The target is a GAF domain-containing protein, or possibly a single domain of it. Its binding site combines a partly polar helix, a strand and neighboring loops, and the binder is a helical miniprotein of 90 residues.

Target sequence: MIFEALKPKVATIVGENQWSFDEKLLAICQLLEQNIAHYNWVGFYFRNGQKEELILGPYVGAPTDHTVIPFGKGICGQVAVSNQNFVVPDVAAQDNYIACSWSVKSEIVIPLFVDGKNIGQIDIDSNQLDPFTEDDERFLEFVNQAISKIYPKS

Starting binder sequence: MELTPEERALLDEALERQGRKNGMTPEEFERLKAEAEDFVRTNPTDDQKEIVRRMRELIREAGMTREEAEKFEVLLGIMFQVLRVIAARR

In the starting model, binder helix 1 meets the target around E33 and Q34, helix 3 lies along the target loop from P63 to T67, and helix 4 reaches target L26, Y59, W102 and S103. All structures and binding outcomes described here are computed rather than measured.

## Step 1: R84E

Reversing a charge on binder helix 4 with R84E is predicted to destabilize the complex relative to the start. The arginine only grazes target D22, whereas the glutamate, in a differently docked binder, grazes target D65. An added negative charge may be unwelcome near these acidic residues, though such marginal contacts explain little. The start remains the running best.

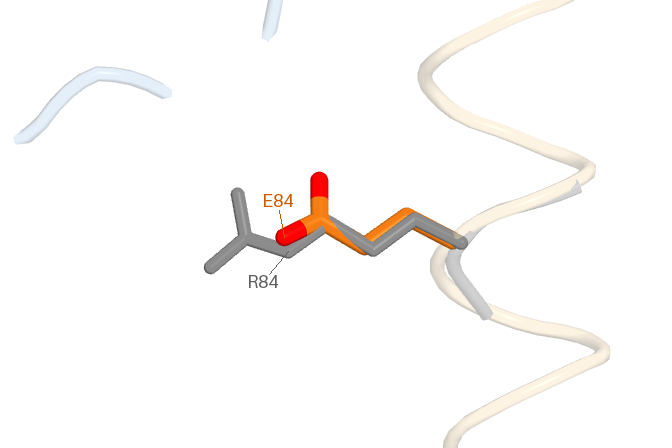
R84E, with the old binder overlaid on the new orientation, the old side chain gray and the new one orange; target residues, blue in other close-ups, are too distant to be drawn. These views use one predicted model apiece and draw its polar contacts as dashes; the text counts only contacts that most of the models share.

## Step 2: R66P

The swap R66P, also in helix 4, is computed to be unfavorable. Arginine rests against target W102, while proline finds no lasting partner and the binder sits differently. Losing the contact with the aromatic ring could be responsible, as could the restrictions proline places on the backbone. R66 stays.

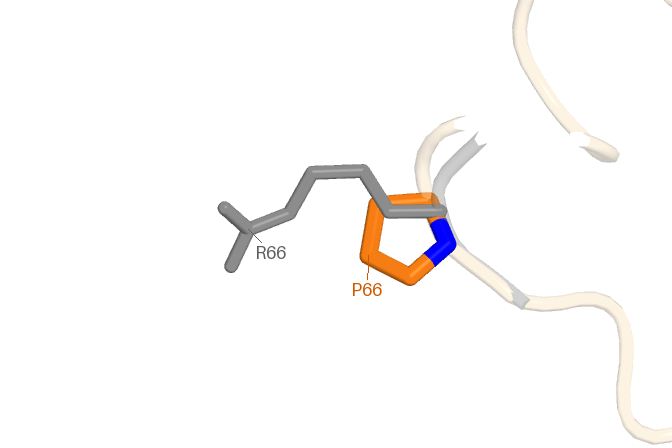
R66P, with the old binder overlaid on the new orientation and no target residue near enough to draw.

## Step 3: K49E

With K49E in helix 3, predicted binding is essentially unchanged. Both side chains lie against target D65. The glutamate adds a hydrogen bond to target T67, and binder A69 now meets target W102, without net benefit. A positive charge appears dispensable here despite the neighboring aspartate. The swap is not carried forward.

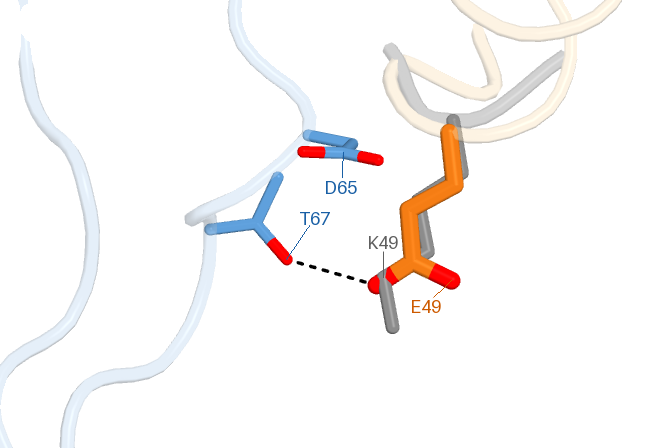
K49E beside target D65 and T67.

## Step 4: V52T

The helix 3 variant V52T is predicted to bind far worse. Valine nestles against target P63, T64 and D65. Threonine hydrogen-bonds to the T64 backbone but gives up P63, and binder Q48 loses its own bond to that backbone. Since threonine is nearly the same shape as valine, the likely problem is the hydroxyl, which removes nonpolar surface and may compete with Q48.

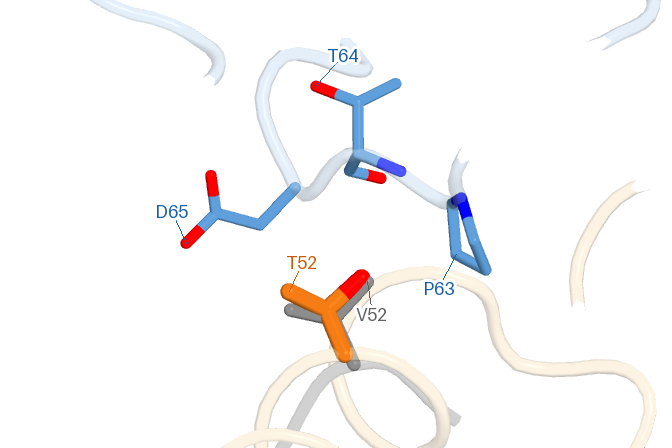
V52T with target P63, T64 and D65.

## Step 5: V52E

At the same position, V52E is computed to be strongly unfavorable. Glutamate holds none of valine's loop contacts, and the binder shifts. Binder Q48 loses its hydrogen bond to target Y59 and its contact with T67, while binder M55 moves from target P63 to W102. A longer, charged side chain probably cannot be accommodated so close to the loop.

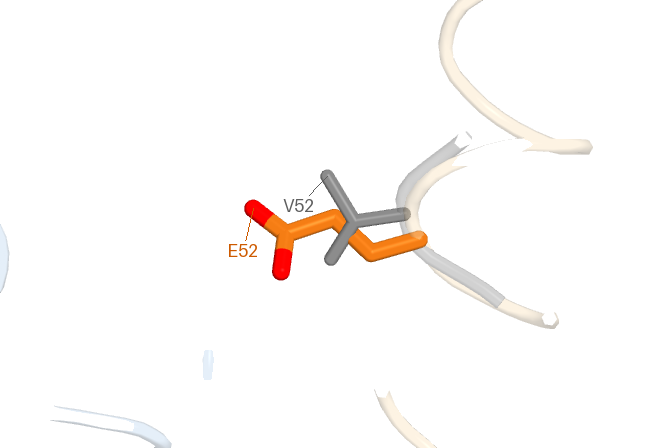
V52E, with the old binder overlaid on the new orientation and no target residue within drawing range.

## Step 6: K21Y

In helix 1, K21Y greatly reduces predicted binding. Lysine forms a salt bridge with target E33 and hydrogen bonds to the backbone of target E33, I36 and Y39. Its ammonium group suits a cluster of carbonyl oxygens in a way a tyrosine hydroxyl is unlikely to match. The variant cannot be placed reliably on the target, so its contacts are unknown.

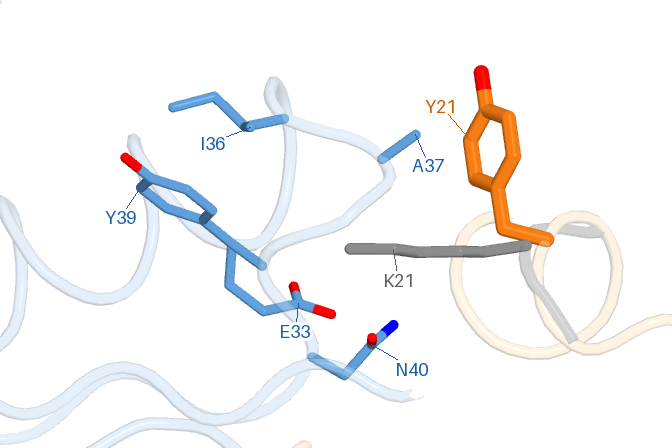
K21Y, overlaid on the earlier design's orientation, with target E33, I36, A37, Y39 and N40.

## Step 7: V52S

The helix 3 swap V52S is predicted to destabilize the complex severely. Serine still touches target P63, T64 and D65 and adds a hydrogen bond to the D65 backbone, while binder I51 reaches P63. As with threonine, however, binder Q48 loses its bond to the target T64 backbone. Together, the substitutions suggest that a nonpolar residue at position 52 seats helix 3 so that Q48 can make its bonds. Valine is retained.

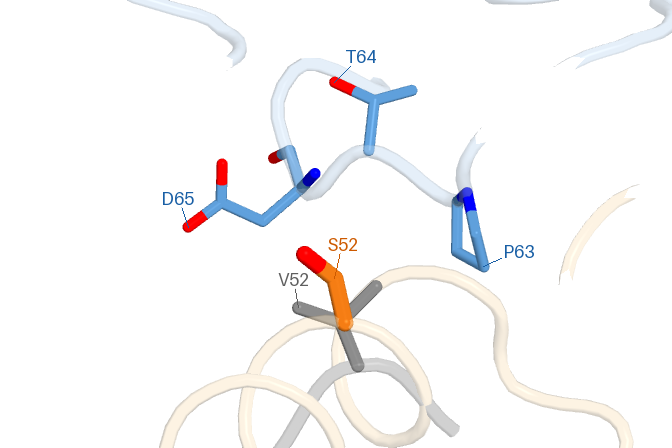
V52S with target P63, T64 and D65.

## Step 8: R89V

Near the end of helix 4, R89V is computed to be highly unfavorable. Arginine merely brushes target W19; valine has no persistent contact, and the binder adopts another orientation. So faint an original contact does not account for the size of the effect.

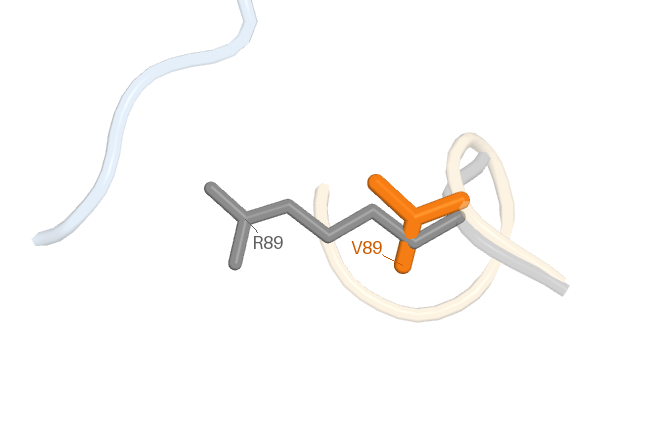
R89V, with the old binder overlaid on the new orientation and no target residue close enough to show.

## Step 9: G77I

Predicted binding falls sharply with G77I in helix 4. Glycine lies just within reach of target G61 and P63, and the isoleucine variant has no dependable docking arrangement. The lack of a side chain probably lets the helix approach the target backbone, where a branched group would collide.

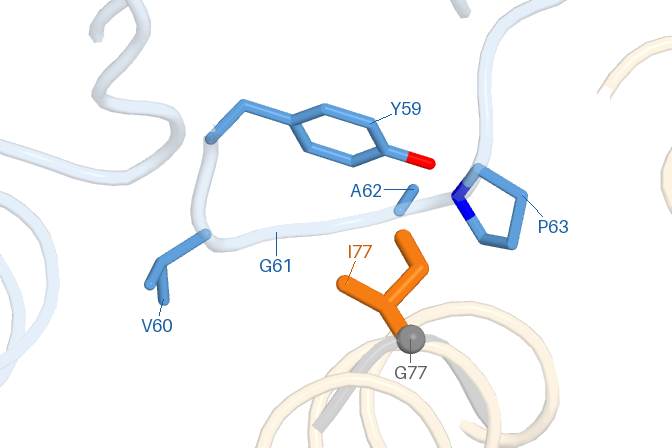
G77I, overlaid on the earlier design's orientation, with target Y59, V60, G61, A62 and P63.

## Step 10: K49N

The helix 3 swap K49N is computed to be about neutral. Lysine's contact with target D65 gives way to glancing contacts with D65 and T67. Like the glutamate variant, this suggests that position 49 contributes little. The starting design is still the running best.

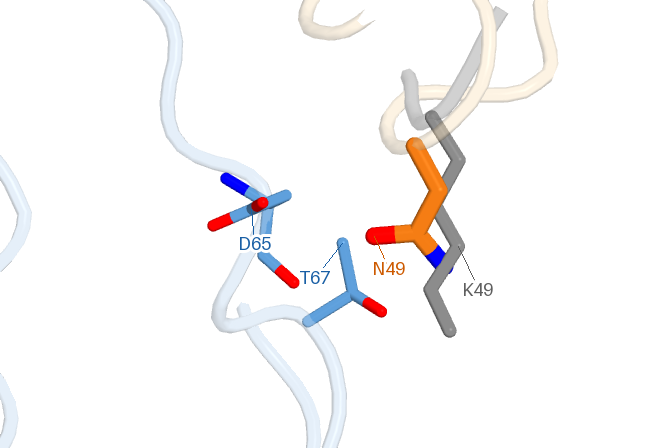
K49N near target D65 and T67.

## Step 11: N22Y

On helix 1, N22Y is predicted to stabilize the complex substantially. Asparagine has no consistent partner, whereas tyrosine hydrogen-bonds to target E33 and to both the side chain and backbone of target N40. Elsewhere, binder I78 gains contact with target Q30. The long, rigid ring plausibly carries a hydroxyl across a gap that asparagine cannot span. N22Y becomes the running best and is carried forward.

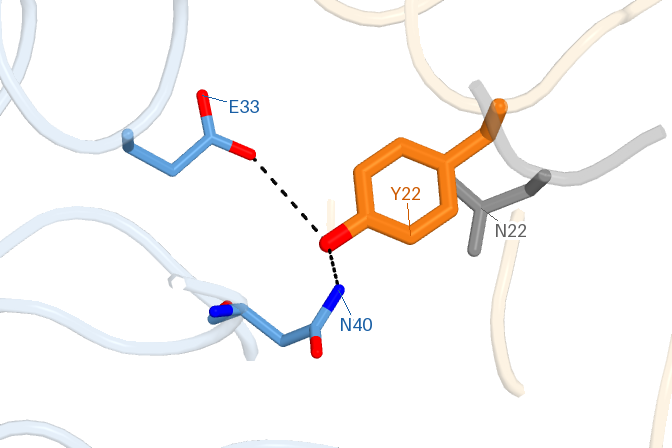
N22Y with target E33 and N40.

## Step 12: Q18K

Adding Q18K to helix 1 reduces predicted binding relative to the N22Y design. In this background glutamine hydrogen-bonds to target Q34, and lysine replaces that bond with a salt bridge to target E33. Meanwhile, binder I78 loses target Q30 and V60, and binder Q81 no longer rests on target Y59. The new charge pair apparently fails to offset these losses, perhaps because binder K21 already engages E33.

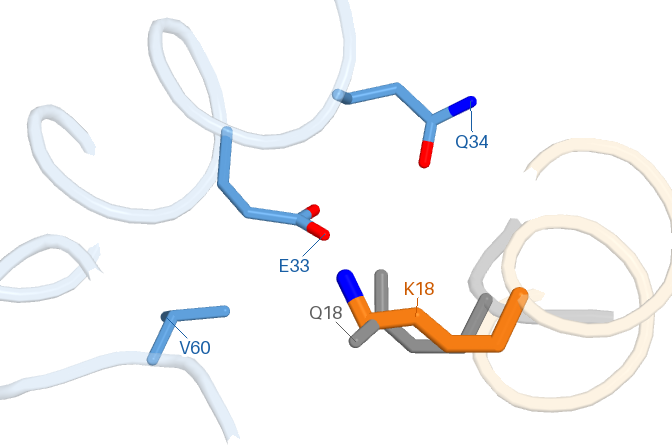
Q18K with target E33, Q34 and V60.

## Step 13: G77F

The helix 4 variant G77F is predicted to bind much worse than the running best. Glycine again skims target G61 and P63, and with phenylalanine no reliable placement emerges. An aromatic ring thus fares as poorly as isoleucine, supporting the inference that there is little room here.

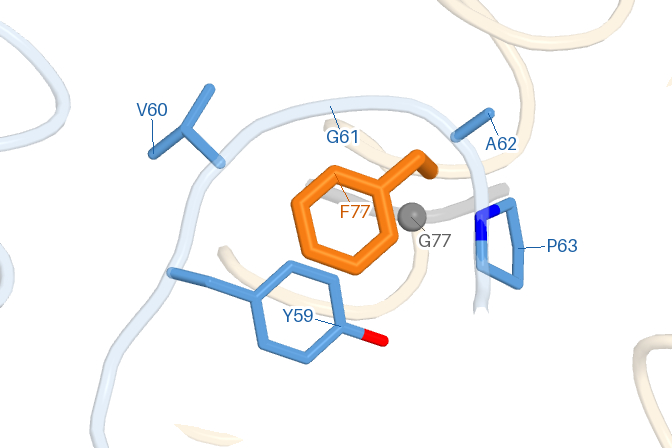
G77F, overlaid on the earlier design's orientation, with target Y59, V60, G61, A62 and P63.

## Step 14: M55W

In helix 3, M55W is computed to be very unfavorable. Methionine fits against target P63, which the larger tryptophan hardly contacts. A flexible chain can probably mold itself to the proline ring where a rigid indole cannot, so more hydrophobic bulk need not mean better packing.

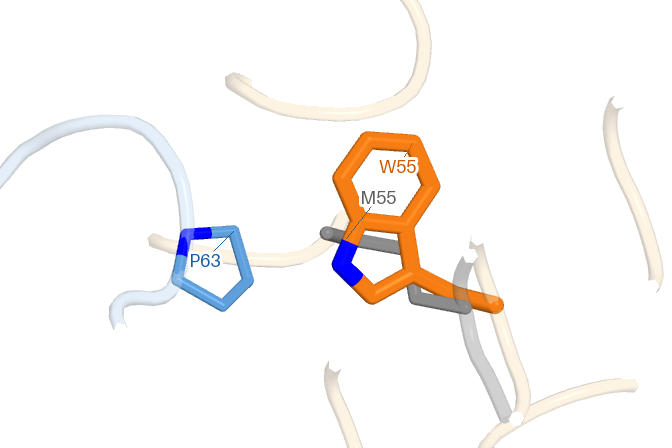
M55W beside target P63.

## Step 15: K21F

The swap K21F in helix 1 is predicted to destabilize the complex greatly. Phenylalanine leans on target E33 and Q34 but cannot form lysine's salt bridge or backbone hydrogen bonds. Although binder V74 gains target G61, binder Y22 loses a hydrogen bond to target N40, and binder I78 and V85 part from target V60 and L26, respectively. Both aromatic swaps point to the charged, hydrogen-donating tip of lysine as the important feature.

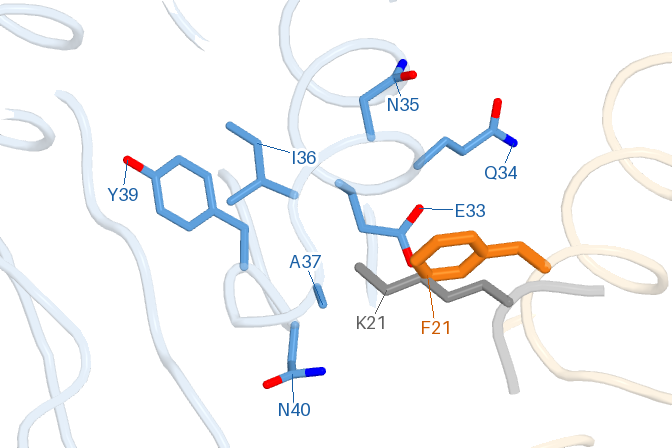
K21F with target E33, Q34, N35, I36, A37, Y39 and N40.

## Step 16: E73S

Predicted binding stays about level with E73S in helix 4. Serine contacts target A62 just as glutamate does, suggesting that the carboxylate is not needed. Binder Y22 loses its hydrogen bond to target E33 at no evident cost. The running best keeps E73.

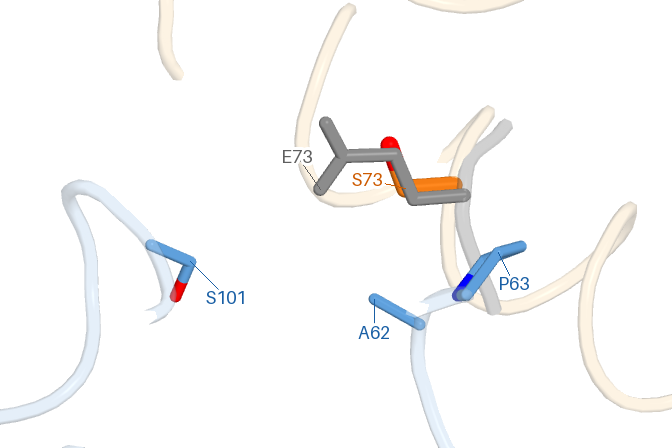
E73S with target A62, P63 and S101.

## Step 17: R17A

Shortening a helix 1 side chain with R17A improves predicted binding. Alanine preserves arginine's contact with target Q34, and binder Y22 again loses its bond to target E33. The contacts do not explain the gain, although alanine favors helices and has no flexible chain to immobilize on binding. The swap is kept.

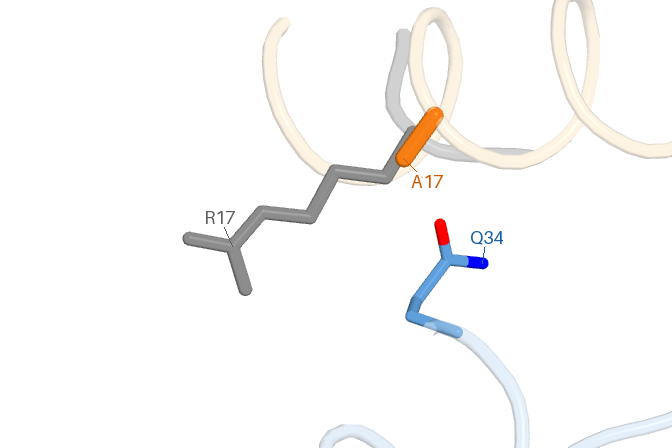
R17A beside target Q34.

## The resulting design

The best design overall is R17A/N22Y, which is predicted to bind far better than the start and has a confidently modelled interface.

Final binder sequence: MELTPEERALLDEALEAQGRKYGMTPEEFERLKAEAEDFVRTNPTDDQKEIVRRMRELIREAGMTREEAEKFEVLLGIMFQVLRVIAARR

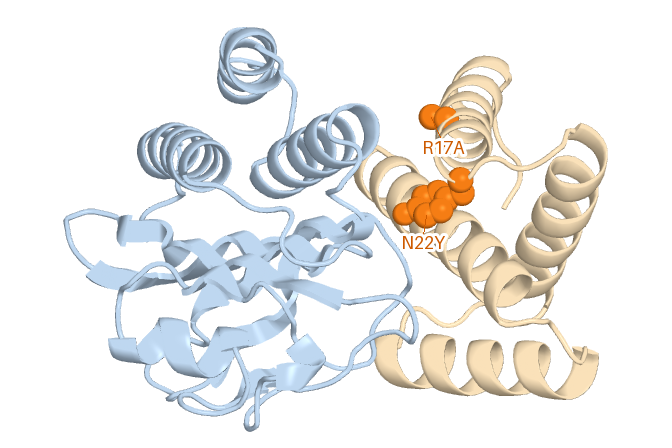
The whole final complex, with the target pale blue, the binder pale orange and the side chains changed by R17A/N22Y as orange spheres.

## What the target wants from a binder

On binder helix 1, the predictions favor well-placed hydrogen-bonding groups: lysine at 21 for target E33 and the nearby backbone, tyrosine at 22 to reach target N40, and glutamine at 18 for target E33 and Q34. Alanine is preferred to arginine at 17.

On helix 3, they favor nonpolar side chains of moderate size, V52 and M55, against the target loop around P63, with binder Q48 bonding to target Y59 and the T64 backbone. Binder R56 pairs with target D65, though it was not varied.

On helix 4, they favor glycine at 77 and arginines at 66, 84 and 89. In the final model R66 lies against target W102 and R89 forms a salt bridge with target E23. Binder I78 and Q81, also not varied, cover target L26, Q30, Y59 and V60.

Binder positions 49 and 73 tolerate the swaps tried. The predictions argue against aromatic residues at 21, lysine at 18, polar or charged residues at 52, tryptophan at 55, proline at 66, glutamate at 84, valine at 89 and bulky side chains at 77.